# Reading the interface between a minibinder and a monooxygenase

The binder covers a mixed surface on antibiotic biosynthesis monooxygenase from Pseudomonadota: strands that offer backbone groups and aromatic rings, helices with both hydrophobic and charged side chains, and the loops beside them. The binder itself is an 83-residue minibinder with three helices.

Target sequence: MFLAMNRFQVIKDKAGDFEAMWLGRDSDLPNNPGFVEFRLLRGPEHEDYILYASHTFWESEADFVTWTKSESFRKAHKNAGKASDPVTIGHPNFESFETLQTIGKSGG

Starting binder sequence: SSDAELTPAEKKLKKRLEKEMEKAYKALEKAIDEAAKKPSKATRAELAKRMNDLFAPLWEYWQKFGPPKDPKYFGYLVFLAYH

In silico complex, binder last:
């Protein structure tokens, strides 16, 4: 399983706006082959920002790569990022991970 | 905003960022292609580096001039900037 992660430095007094944008969106992610799960995570508060992360799990890195090449990805955005008051300090940091181990709860 | 309202300095910056975005996009497309051929620690690290290399000029361009008009960037705008 492959994890694509963005880490966002969210401006503290705009955290509500950031969350509302993500929670209110209509996502096409579930319709993509190999998509497993998306999580939006609220992390620790720092002096100048609150850390957030998006976790997108794919069955494989190949499925993620296929998604980045898809027409859906390239055309996803008639609503592509309108200029507005920024809710983050700069751009997110993208990271990716290979899953080495998964342990589910017992009896499941 | 329209180009007609941009100062000479803003026009120069816009053109520079468009060039940086194009260079970073081409490098990212190459990294994506290599990751598709041979998934590895090295190709994963290169993919992540090139993703962030595109995010930087794309973010600044978006903040100062609005979204770029070339649709090849649209997925990355959502991936990075859609909230």
């Amino acid at each position: 399983m492959f994890l694509a992660m963005n880490r966002f430095q969210v401006i503290k007094d705009k955290a509500g706006d950031f969350e509302a944008m993500w929670l209110g969106r209509d996502s096409d992610l579930p319709n993509n082959p190999g998509f497993v799960e998306f999580r939006l995570l609220r992390g620790p508060e720092h002096e100048d920002y609150i850390l957030y992360a998006s976790h997108t799990f794919w069955e494989s890195e190949a499925d993620f790569v296929t998604w980045t090449k898809s027409e859906s990805f390239r055309k996803a955005h008639k609503n592509a990022g309108k200029a507005s008051d920024p809710v983050t300090i700069g751009h997110p940091n993208f990271e990716s991970f290979e899953t080495l181990q998964t342990i589910g709860k017992s009896g499941g | 905003s329209s180009d007609a309202e941009l100062t000479p300095a803003e026009k120069k910056l816009k053109k520079r960022l468009e060039k940086e975005m194009e260079k970073a996009y081409k490098a990212l497309e190459k990294a994506i292609d290599e990751a598709a051929k041979k998934p590895s620690k090295a190709t994963r690290a290169e993919l992540a580096k090139r993703m962030n290399d595109l995010f930087a000029p794309l973010w600044e361009y978006w903040q100062k001039f609005g979204p770029p008009k070339d649709p090849k960037y649209f997925g990355y705008l959502v991936f990075l900037a859609y909230h």

All structures and binding effects described here are predicted by computation, and none is measured at the bench. Each round makes its mutations in the working design, the best binder so far, and is compared with it.

## Helices 2 and 3 across the target surface

Round 1 makes G75M in helix 3, where the glycine backbone hydrogen-bonds to that of target F73. Predicted binding is much weaker. The methionine touches target F73 and R74 and makes a backbone hydrogen bond to target H77, while binder W62 loses its bond to target G81. A long side chain here probably shifts how the binder sits.

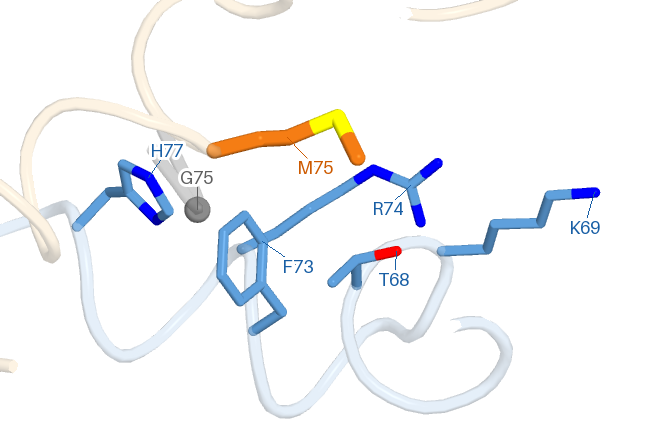
G75M near target F73, R74 and H77, with the old side chain gray, the new one orange and target residues blue. Only one of the repeated predictions is pictured each time, with dashes for its possible hydrogen bonds; some don't hold up in repeat predictions, and the text doesn't count them.

Round 2 tries R44Q in helix 2. The arginine lies against target F2 and S96 and forms a salt bridge with target E98. The mutation weakens predicted binding. Glutamine still touches target F2 and hydrogen-bonds to target S96, but neutral bonds apparently cannot replace the charge pair.

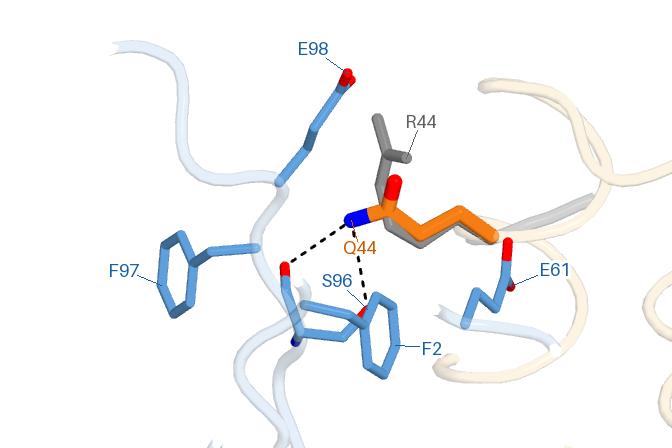
R44Q beside target F2, S96 and E98.

In round 3, W62Y replaces a helix 2 tryptophan that touches target A83 and hydrogen-bonds to the backbone of target G81. Predicted binding hardly moves. Tyrosine keeps only the contact with target A83, suggesting that an aromatic ring suffices without the bond.

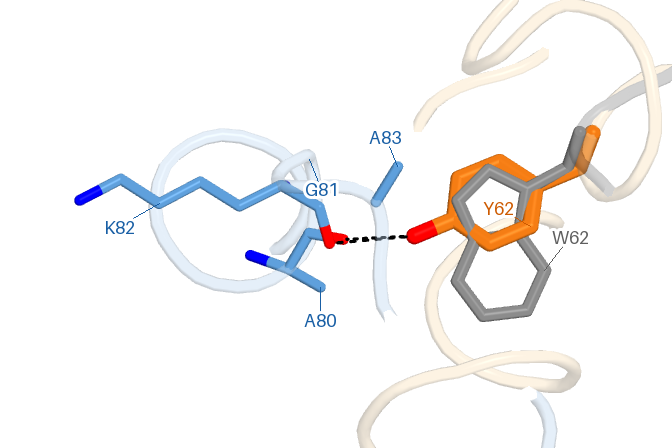
W62Y beside target G81 and A83.

Round 4 pairs N52Q in helix 2 with L80F in helix 3. The asparagine hydrogen-bonds to target N93 and the backbone of target F94, and the leucine rests on target H91 and P92. Predicted binding is about the same. Glutamine keeps both bonds and phenylalanine the same neighbours, so each seems to preserve the local chemistry.

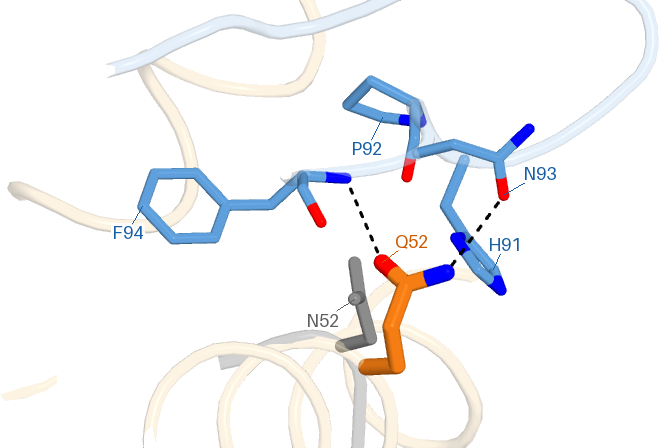
N52Q next to target N93 and F94.

Round 5 changes that hydrogen-bonding asparagine with N52L and adds G66I, at a loop position with no lasting target contact. The pair gives far weaker predicted binding. The binder adopts a different placement, with its L52 against target A80 and G81 and its I66 still unengaged. Leucine's lack of hydrogen-bonding groups may be responsible, as may the loss of a flexible glycine. The starting binder remains the working design.

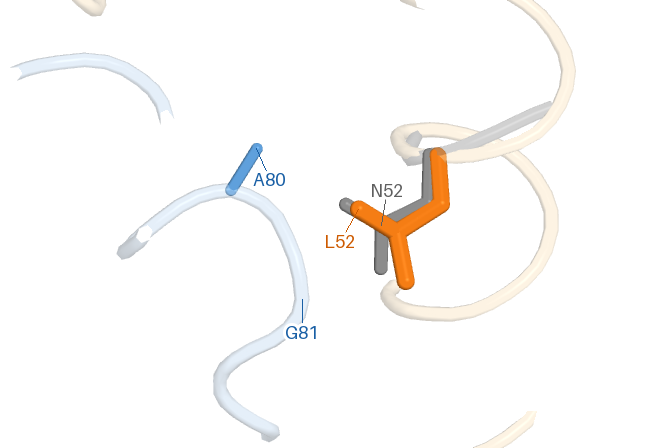
N52L near target A80 and G81, with the old binder laid onto the new pose.

## The target's loops and the end of helix 3

Round 6 combines W59Y in helix 2 with F74Y in helix 3. The tryptophan covers target G90 and H91, and the phenylalanine meets target H77. Predicted binding is stronger, and both mutations enter the working design. Binder Y59 keeps the loop contacts and hydrogen-bonds to target T88, while binder Y74 only grazes the target. The smaller ring at 59 may fit better, but neither mutation is tested alone.

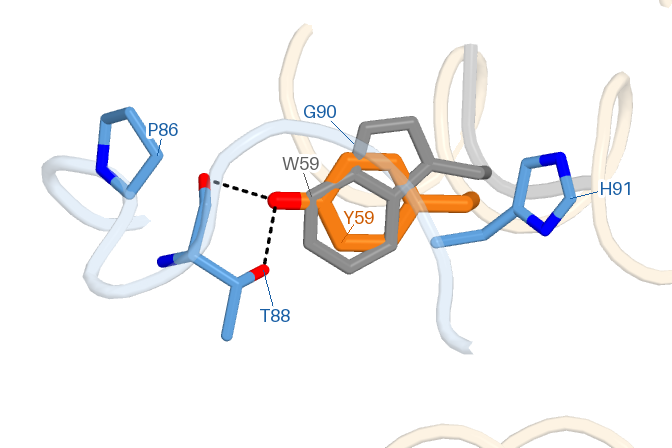
W59Y against target T88, G90 and H91.

Round 7 introduces A36Y in helix 1, where alanine brushes target V65, and F55P in helix 2, where phenylalanine sits against target H91, P92 and F94. Predicted binding becomes much weaker. The binder cannot be placed reliably, so its new contacts are unknown. Proline removes a ring and tends to break helices, making it the likelier cause, though the tyrosine may contribute.

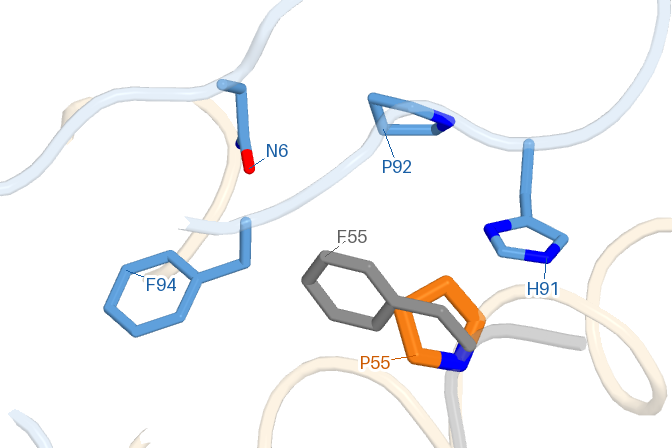
F55P near target H91, P92 and F94, with the variant laid onto the earlier design's pose.

Round 8 makes A81L in helix 3, at an alanine just within reach of target F8, M21 and W22. This strengthens predicted binding, and the leucine is carried forward. It only skims target F8, W22 and A80, so the contacts do not explain the gain. It may fill a little hydrophobic space.

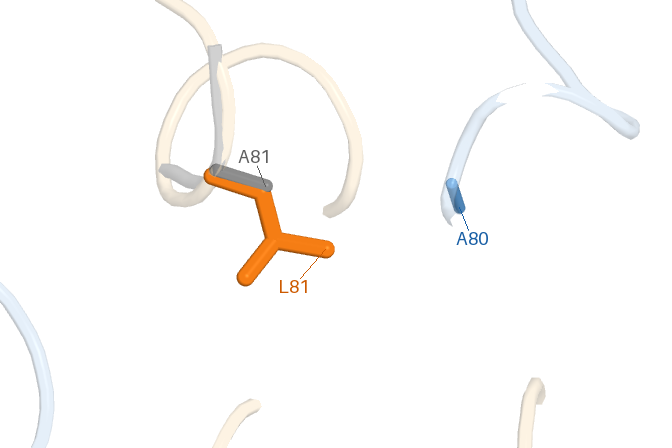
A81L near target A80.

In round 9, Y59F removes the hydroxyl that bonds to target T88. Predicted binding holds level, and tyrosine stays. Phenylalanine still covers target G90 and H91, which suggests that the ring matters more than the hydrogen bond gained in round 6.

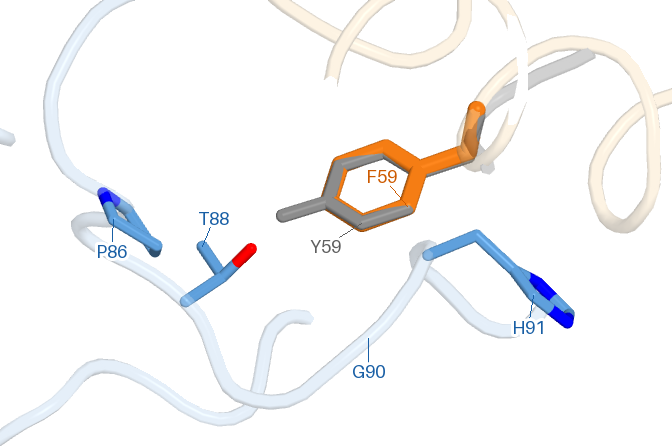
Y59F beside target T88, G90 and H91.

Round 10 tests L81Y, replacing the leucine that lightly touches target F8, W22 and A80. Predicted binding is weaker, so leucine remains. Tyrosine does reach target M21, but its rigid ring or polar tip may suit this largely hydrophobic spot less well.

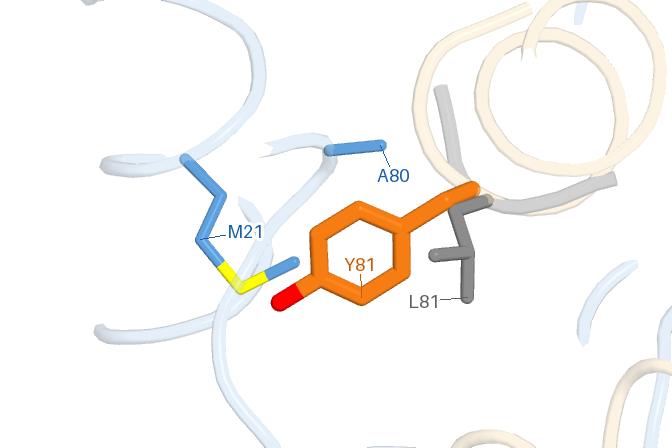
L81Y with target M21 and A80.

## Helix 1 and the strand backbone

Round 11 puts A35F into helix 1, where alanine makes marginal contact with target E61 and V65. There is no clear change in predicted binding, and alanine is retained. The ring meets target F2, E61 and V65, while binder R44 loses contact with target F2, so gains and losses may cancel.

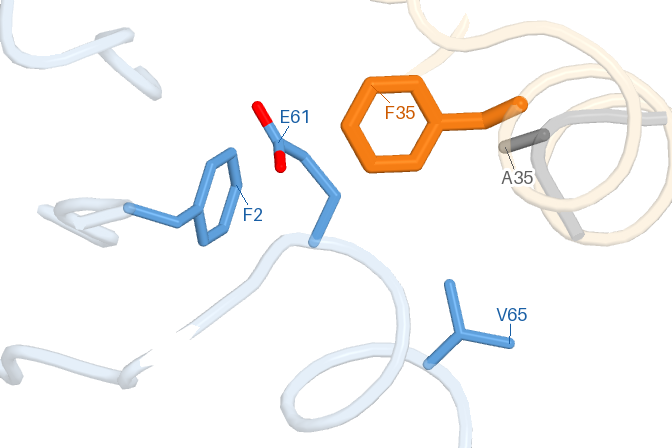
A35F near target F2, E61 and V65.

Round 12 makes N52Y, at the asparagine that touches target F94 and bonds to its backbone. Much weaker predicted binding follows, and the mutation is dropped. Tyrosine lies against target H91 instead, the bond disappears, and binder R44, A48 and A56 each lose contact with a target partner. Together with rounds 4 and 5, this points to a need for an amide that can pair with the strand backbone.

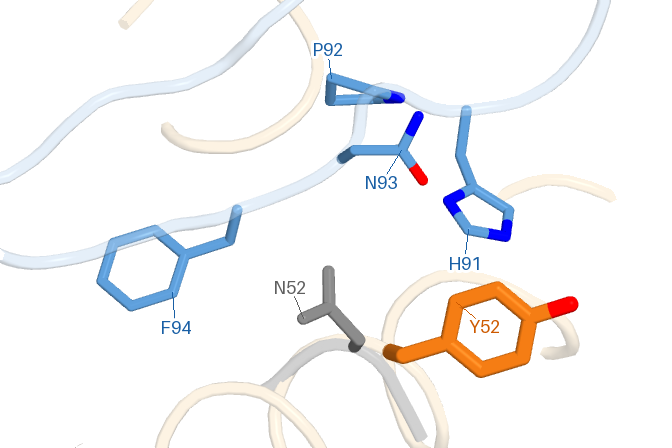
N52Y beside target H91, N93 and F94.

## The middle of helix 3

Round 13 tries L77F, at a leucine resting on target A80. Predicted binding is essentially unchanged, and leucine stays. Phenylalanine meets the same small residue, which probably offers a ring little extra surface.

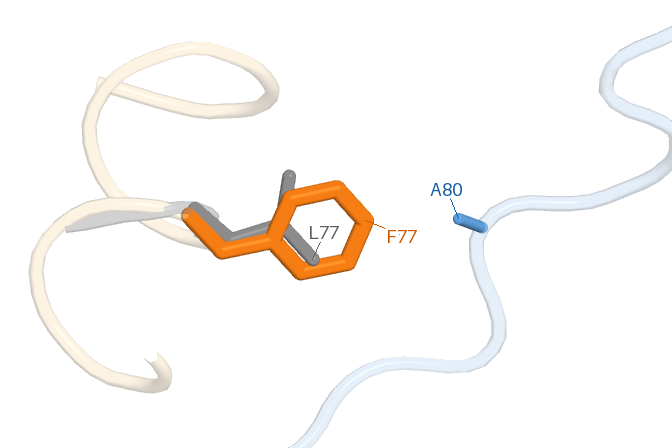
L77F against target A80.

Round 14 replaces the same leucine, still against target A80, through L77M. Again predicted binding is similar, and the working design stands. Methionine finds no consistent partner, implying that this contact contributes little.

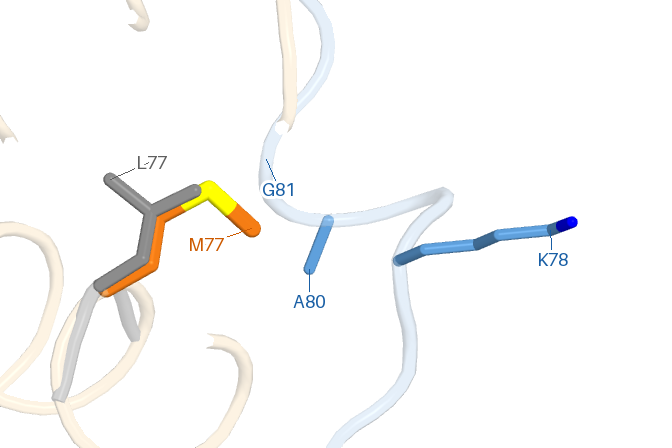
L77M near target K78, A80 and G81.

Round 15 joins V78D with L80M. In the working design, the valine touches target A76 and the leucine target P92. Predicted binding comes out stronger, and both mutations are kept. Aspartate contacts target A76 and H77 and hydrogen-bonds to the histidine, while methionine stays on target P92. A carboxylate is a good partner for histidine and plausibly explains the gain, although its effect cannot be separated from the methionine's.

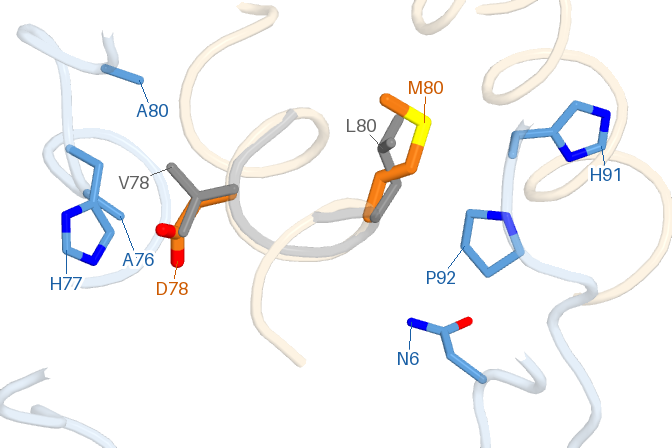
V78D and L80M with target A76, H77 and P92.

## Around the target's aromatic side chains

Round 16 makes F55Y, at the ring lying on target H91, P92 and F94, and Y74F, at a tyrosine grazing target F73, R74 and A76. Predicted binding stays about even, and neither is adopted. Binder Y55 adds a hydrogen bond to target N6, and binder F74 meets target H77 as binder D78 loses its packing there. These exchanges may offset one another.

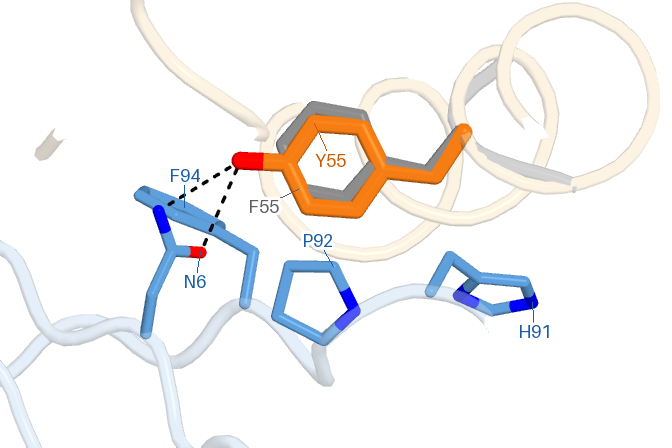
F55Y among target N6, H91, P92 and F94.

Round 17 combines I32Y in helix 1 with Y76M in helix 3. The isoleucine touches target K69, and the original tyrosine target F73. The result is weaker predicted binding, and both are set aside. Binder Y32 spreads over target V65, T68 and K69, and binder M76 still meets target F73. However, binder W62 loses its backbone partner and binder D78 its packing against target H77. Either added bulk at 32 or the missing ring at 76 could disturb the fit.

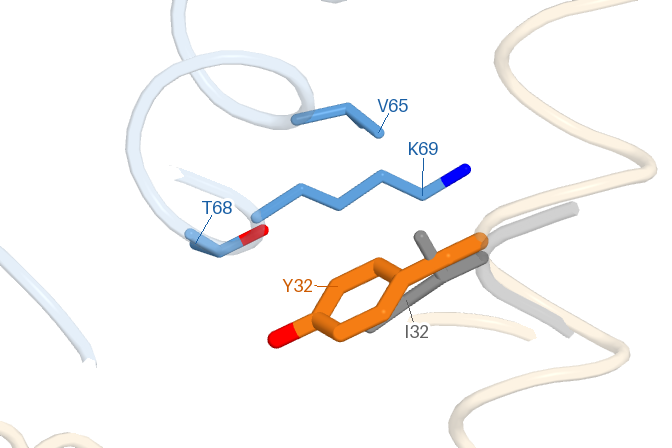
I32Y against target V65, T68 and K69.

Round 18 brings A48I, at a helix 2 alanine touching target F94, and G75S, at the glycine that now only brushes target F73 and R74. Predicted binding is comparable, so neither is carried forward. Isoleucine reaches target F94 and S96 and serine meets target F73, but binder R44 loses contact with target F2 and S96. Serine's small size may explain why it is tolerated where methionine is not.

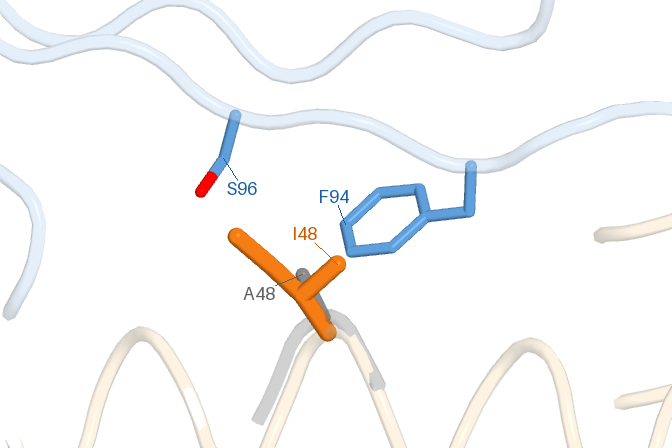
A48I beside target F94 and S96.

## The whole interface

The best design overall is that of round 15, carrying W59Y, F74Y, V78D, L80M and A81L. Its predicted binding is much stronger than the starting binder's, and its interface is modelled with confidence.

Final binder sequence: SSDAELTPAEKKLKKRLEKEMEKAYKALEKAIDEAAKKPSKATRAELAKRMNDLFAPLYEYWQKFGPPKDPKYYGYLDFMLYH

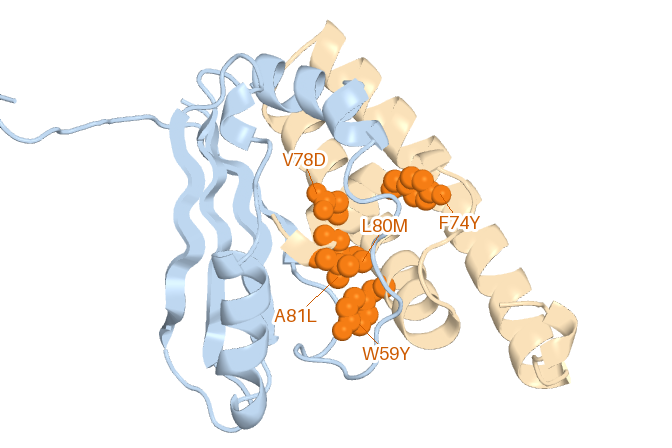
The final complex, with the target pale blue, the binder pale orange and side chains that differ from the start as orange spheres.

The predictions favor a binder with a hydrophobic centre, where its M51, F55 and F79 gather around target F94, and specific polar contacts nearby. The clearest are an amide at binder position 52 for the backbone of target F94 and an arginine at 44 for target E98. Aromatic rings at binder positions 59 and 62 suit the target's loops, and their hydrogen bonds appear dispensable.

In helix 3, the predictions favor a small residue at 75, a medium-sized aliphatic side chain at 81, and aspartate at 78, facing target H77, together with methionine at 80. Binder position 77 accepts several hydrophobic side chains. The changes predicted to be worth avoiding are a long side chain at 75, tyrosine at 81, loss of the charge at 44 or the amide at 52, and probably proline within helix 2.